User: The target is a four helix bundle protein from Bacteroidota.

Target sequence: MQNYQELKVWQKAHKMVLDIYKITDGFPKTETFGLVSQIRRSGISVAANLAEGCGKNKTPDIANYFQMSLGSLHETEYYMLVSKDLQYITSQTFEEKNSDLKEIKAMLVSLIKTVRSARNTIS

Starting binder: SLHAQLQLLVHILQNLAGKLTPEQAEIVARAKAAYDYIDKEGIDETPSAKKTQREFIEMLKRILGEIEQ

Predicted starting complex, target first:
Amino acid sequence: MQNYQELKVWQKAHKMVLDIYKITDGFPKTETFGLVSQIRRSGISVAANLAEGCGKNKTPDIANYFQMSLGSLHETEYYMLVSKDLQYITSQTFEEKNSDLKEIKAMLVSLIKTVRSARNTIS
Amino acid sequence: SLHAQLQLLVHILQNLAGKLTPEQAEIVARAKAAYDYIDKEGIDETPSAKKTQREFIEMLKRILGEIEQ
């Protein structure tokens, strides 16, 4: 089946979601409905919006969902920084996950530009 | 990256296969084959592979623009 699961960007986003769940399992119970809930929601939204965009028939719709995915990625980056500053994760874990997020971000930015430029090639 | 851009454009156009002329579908199939080879060999960052990917990206962008008019 031709679907979003073949796309490398989605595969990386999905792995990032799984990593977030493993990392946040160790957070204090007081964060269950705080930071844990927020970072898991934003992380899932990165992959979910990519999947939604891939099902659209028109490039503006695809770009809009990819843009929403990028927004959720920025949100996730912030929550990862908060997690480090509150000492829930080590600086090493932060740097590793932040590097993974930056890679996904670079891919998303590039893909959004690609989709938008394809539309703009029509005179 | 060019590798990710090519993969996405192939994906989009395969999902629109019903709107492609036979000539356009042939180009998409060739782009898919090139993507698969480059990916399997792990050579997407070589100058030769970058040139190939860039050429297909431009062809696929043109096709996408044509069918969206």

All structures and shifts in binding here come from prediction, not measurement.

What happens with Q to K at position 5 and Y to Q at position 35 of the binder?

Advisor: This candidate is predicted to bind much more weakly, so the start remains the working design. Binder Q5 hydrogen-bonds to target S110 and T114, while Y35 only grazes target K8. The candidate cannot be placed reliably, so blaming the loss of Q5's bonds is an inference.

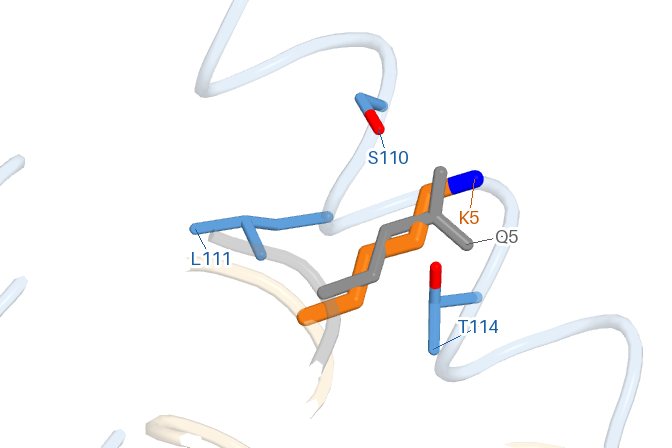
Q to K at position 5, with the old side chain gray, the new one orange, and target S110, L111 and T114 blue. Dashes in these pictures mark polar contacts in a single prediction; only those that persist from model to model count as bonds in the text.

User: And G to A at position 65?

Advisor: Predicted binding is essentially unchanged, and G65 stays. The added methyl in the third helix rests against target I122, which glycine only brushes, to no evident benefit.

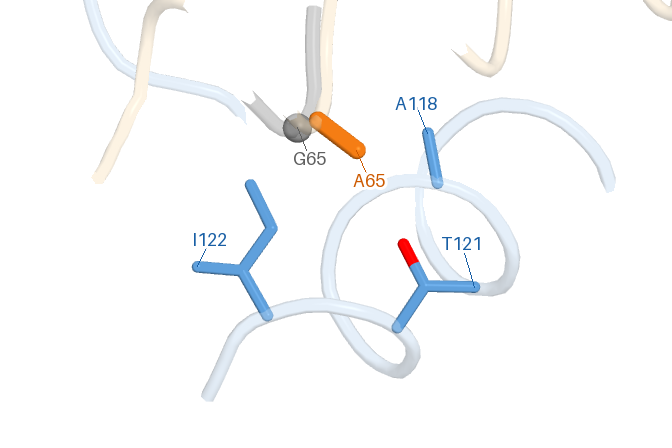
G to A at position 65, near target A118 and I122.

User: What about S to M at position 1 with L to I at position 64?

Advisor: The pair is predicted to bind more tightly and becomes the working design. Methionine lies against target S110, which serine hardly reaches. Binder I64 keeps leucine's contact with target A118 but not T59, and binder L8 gains target V115. Either change could be responsible.

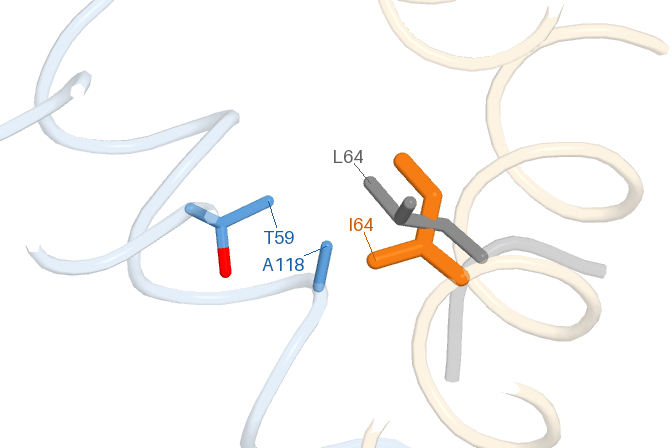
L to I at position 64, with target T59 and A118.

User: How about H to L at position 3 and I to L at position 64?

Advisor: Binding is predicted to weaken, so neither is kept. Binder position 3 loses its faint touch on target K8. L64 regains target T59, but binder L8 loses V115. This suggests that isoleucine seats the binder better, though position 3 may also matter.

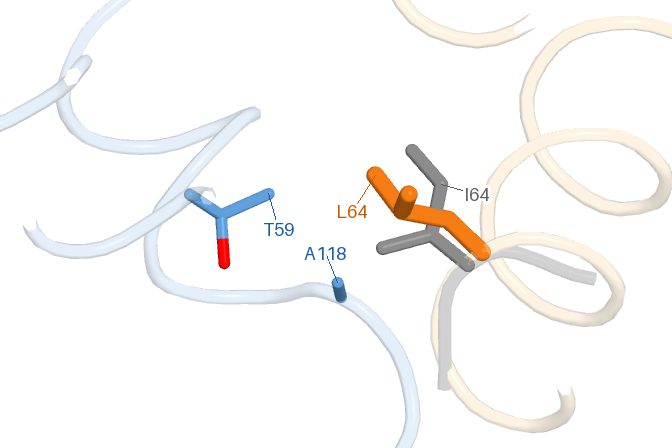
I to L at position 64, with target T59 and A118.

User: What do M to F at position 1 and Q to R at position 7 do?

Advisor: They weaken predicted binding sharply and are dropped. In the working design, M1 meets target S110, and Q7 hydrogen-bonds to the backbone of target E6 and K8. Arginine lacks glutamine's accepting oxygen and may not reproduce those bonds, but there is no dependable structure to check.

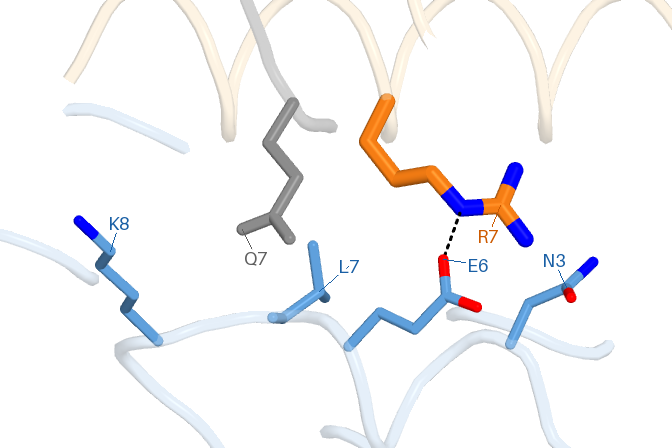
Q to R at position 7, beside target E6, L7 and K8.

User: And H to D at position 11 alone?

Advisor: It is predicted to bind far more weakly, so H11 stays. The histidine ring on the first helix leans on target L7, whereas aspartate holds no lasting contact. A short, charged side chain probably suits that nonpolar neighbour poorly.

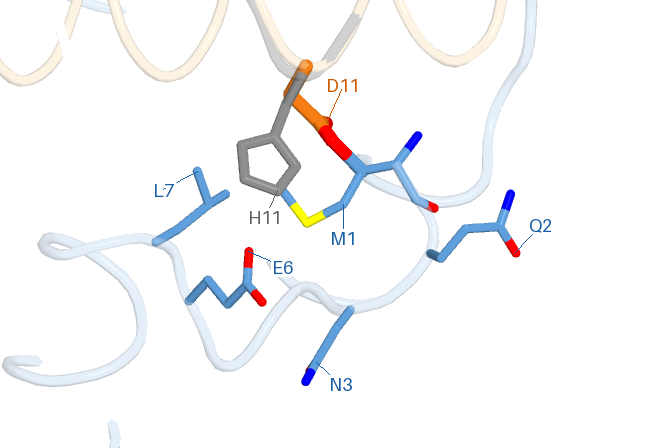
H to D at position 11, near target Q2, N3 and L7.

User: What about D to A at position 39 with R to K at position 62?

Advisor: This candidate is predicted to bind more weakly and is set aside. Alanine removes the second helix's salt bridge to target K8, the likeliest cost. Binder K62 meets target S123 where arginine skimmed T121, and binder N15 gains a hydrogen bond to target N3, apparently without compensating.

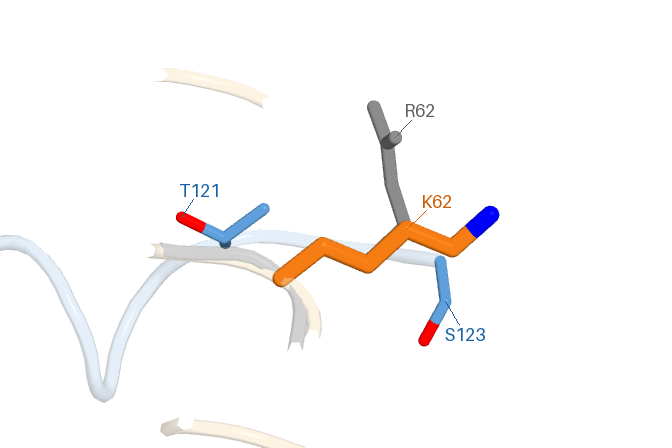
R to K at position 62, with target T121 and S123.

User: How do Q to V at position 5 and Q to R at position 7 fare?

Advisor: Much weaker binding is predicted, and both glutamines stay. Their amides bond to target S110 and T114 and to the backbone of E6 and K8. Valine's side chain cannot hydrogen-bond, and arginine is longer and charged, but the candidate's placement is too uncertain to show the consequences.

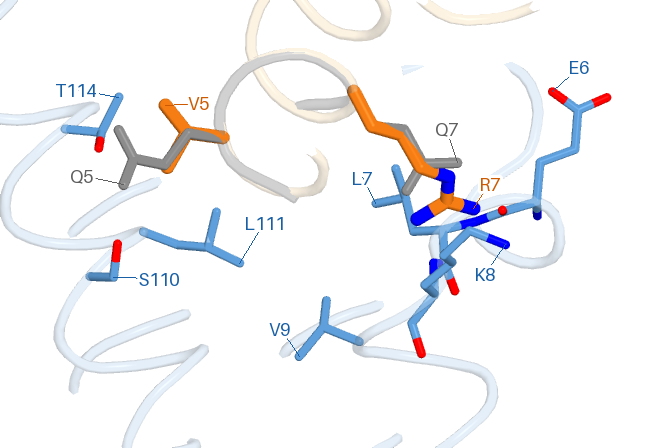
Q to V at position 5 and Q to R at position 7, laid onto the earlier pose near target E6, K8, S110 and T114.

User: And H to V at position 11 with E to Y at position 68?

Advisor: The pair is predicted to bind far more weakly and is not kept. It replaces both the ring against target L7 and a binder glutamate that hydrogen-bonds to target T59 and pairs with R119. No trustworthy arrangement emerges, and either loss could matter.

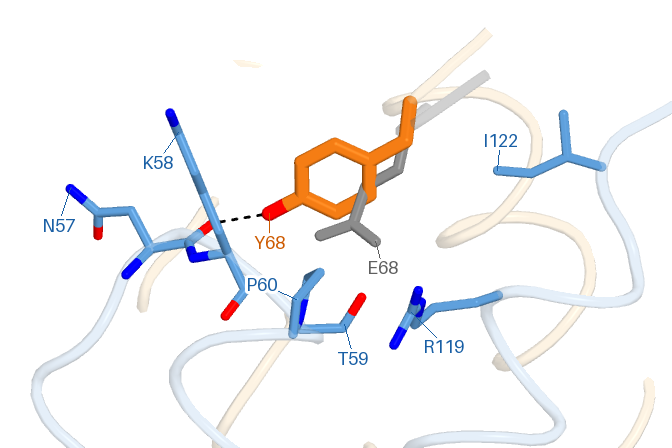
E to Y at position 68, near target T59 and R119.

User: What about L to G at position 16 and D to L at position 39?

Advisor: Predicted binding is weaker, so the working design stands. Binder L39 touches target K8 but cannot pair with its charge. Glycine gives up a marginal contact with target N57 and may loosen the first helix, although binder I12 gains target T59.

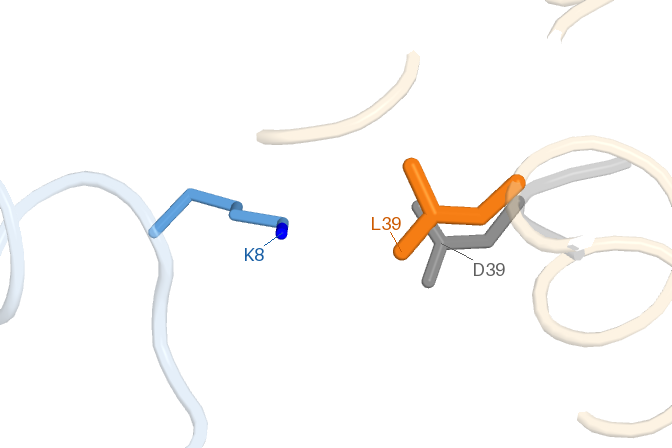
D to L at position 39, beside target K8.

User: What does I to Q at position 64 do?

Advisor: The binder is predicted to bind much more weakly, so I64 stays. Glutamine trades packing against target A118 for a hydrogen bond to T59, while binder E68 loses its packing and backbone bond with that threonine. Nonpolar contact seems worth more here than the new bond.

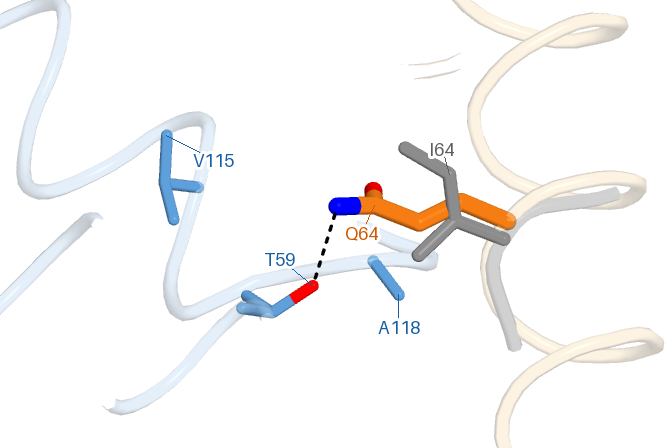
I to Q at position 64, with target T59, V115 and A118.

User: And I to S at position 64 with E to L at position 68?

Advisor: Predicted binding falls steeply, and both are discarded. Serine offers little to replace isoleucine against target A118, and leucine cannot make glutamate's polar links to target T59 and R119. This is chemical reasoning only, since the modelled complex is unreliable.

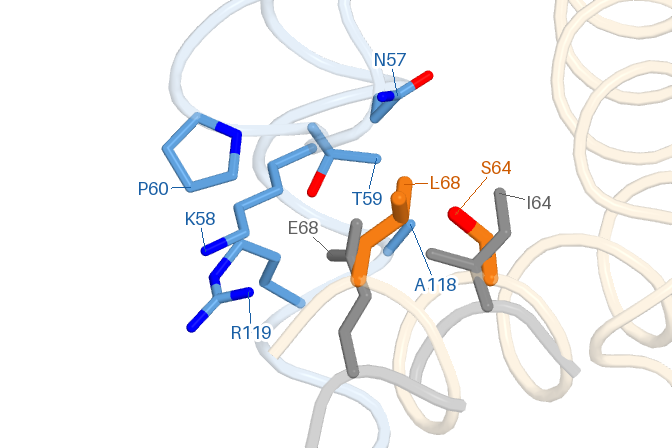
I to S at position 64 and E to L at position 68, laid onto the earlier pose near target T59, A118 and R119.

User: How about L to I at position 8 and N to I at position 15?

Advisor: This candidate is predicted to bind far more weakly and goes no further. Binder I8 still meets target F66 and L111 but exchanges V115 for L7. I15 touches target C54 without asparagine's bond to its backbone. Elsewhere, binder I12 gains target V115 and binder K61 loses target T114. Altered shape and the missing bond may both contribute.

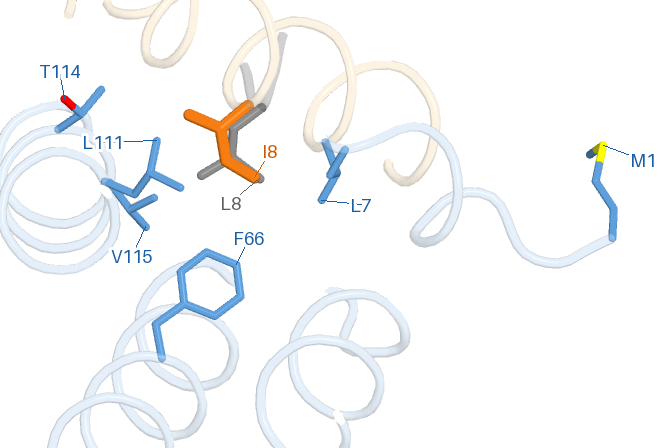
L to I at position 8, among target L7, F66, L111 and V115.

User: What happens with I to E at position 12 and E to Y at position 68?

Advisor: Binding is predicted to weaken greatly, leaving the working design as it is. Binder I12 sits against nonpolar target I62, where a charge is probably unwelcome, and tyrosine cannot replace binder E68's salt bridge to target R119. With the candidate's position in doubt, neither explanation can be checked.

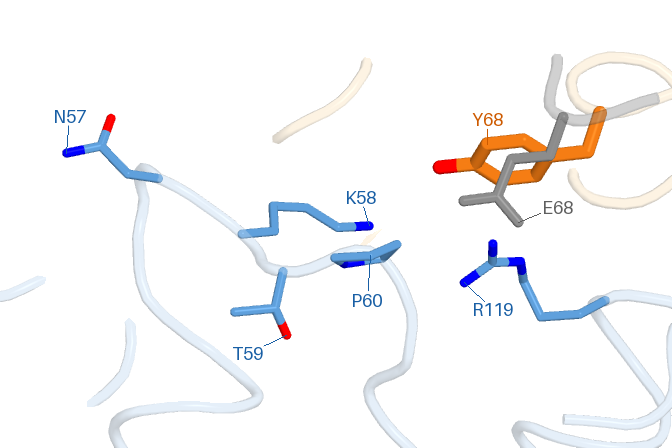
E to Y at position 68, beside target K58, T59 and R119.

User: What about A to L at position 4 with Y to R at position 35?

Advisor: Much weaker binding is predicted, so neither carries forward. Binder L4 reaches target K8 and M107, and R35 forms a salt bridge with target E6. However, binder Q5, Q7 and D39 lose their respective links to target S110, E6 and K8. The new contacts appear to disturb more valuable ones.

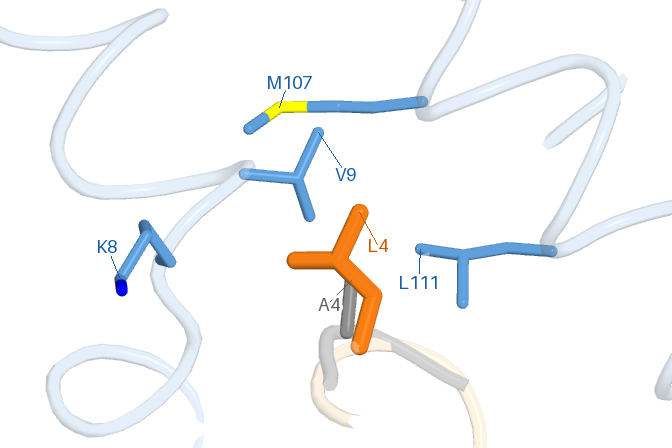
A to L at position 4, near target K8, M107 and L111.

User: And L to N at position 16?

Advisor: This candidate is predicted to bind much more tightly and becomes the working design. Leucine only grazes target N57, whereas asparagine hydrogen-bonds to that loop residue's backbone. A small amide plausibly suits the available backbone better than a hydrocarbon does.

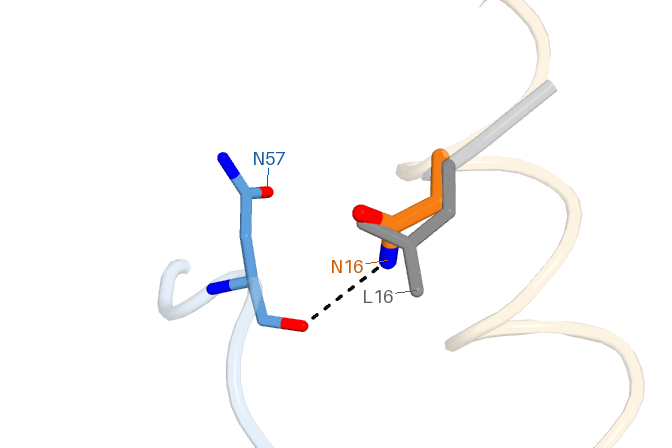
L to N at position 16, beside target N57.

User: What do A to I at position 4 and Q to M at position 69 do?

Advisor: Together they tighten predicted binding, and both join the working design. Binder I4 nestles against nonpolar target M107 and L111, which alanine scarcely reaches. M69 settles on target T59, where glutamine only brushed I122. Either may help, although binder N16 loses its backbone bond, and binder L8 and K61 lose target V115 and T114 respectively.

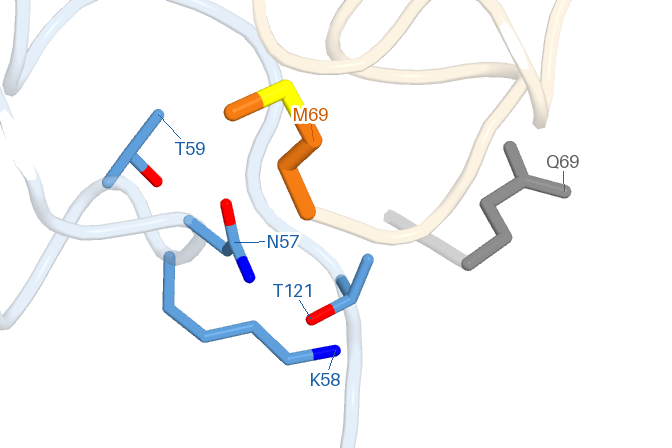
Q to M at position 69, with the old binder laid onto the new pose near target K58 and T59.

User: How about D to E at position 39 with I to Q at position 64?

Advisor: The pair is predicted to bind far more weakly and is not adopted. Binder E39 keeps the salt bridge to target K8, and Q64 touches target T59 and A118. Binder M69 leaves T59, while N16 and E68 gain hydrogen bonds to the target. These contacts do not explain the drop, though Q64's earlier result makes it the likelier cause.

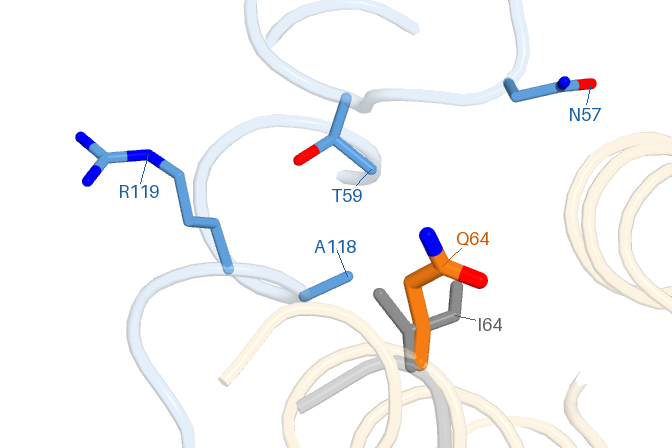
I to Q at position 64, near target T59 and A118.

User: Which design comes out best overall?

Advisor: The working design carrying M1, I4, N16, I64 and M69, which is predicted to bind much more tightly than the start: MLHIQLQLLVHILQNNAGKLTPEQAEIVARAKAAYDYIDKEGIDETPSAKKTQREFIEMLKRIIGEIEM

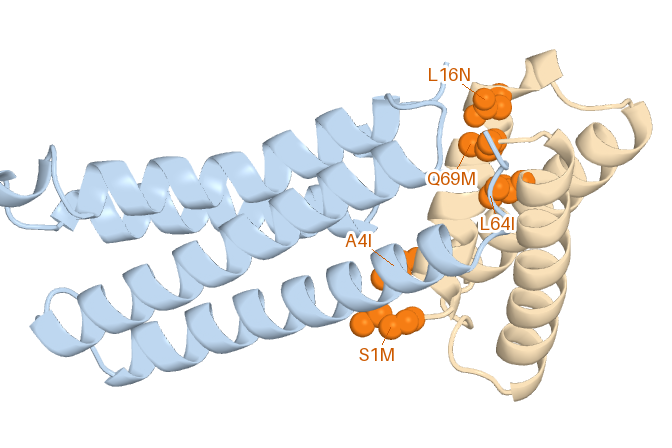
The final complex, with the target pale blue, the binder pale orange, and side chains that differ from the start as orange spheres.

User: What does this target want from a binder?

Advisor: The predictions favor a first helix that combines nonpolar packing with well-placed amides. Binder M1, I4, L8 and I12 cover target M107, L111, F66 and I62, and H11 lays its ring against target L7. Binder Q5 bonds to target S110 and T114, while Q7 and N15 bond to the target backbone. Asparagine is favored over leucine at position 16, though its bond does not persist in the final model.

Beyond that helix, they favor an acid at position 39 facing target K8, and isoleucine at 64 against target A118. They disfavor aspartate at 11 and glutamine at 64. Less certainly, because those changes come in pairs, they argue against replacing Q5, Q7 or E68, or adding bulk that displaces existing hydrogen bonds.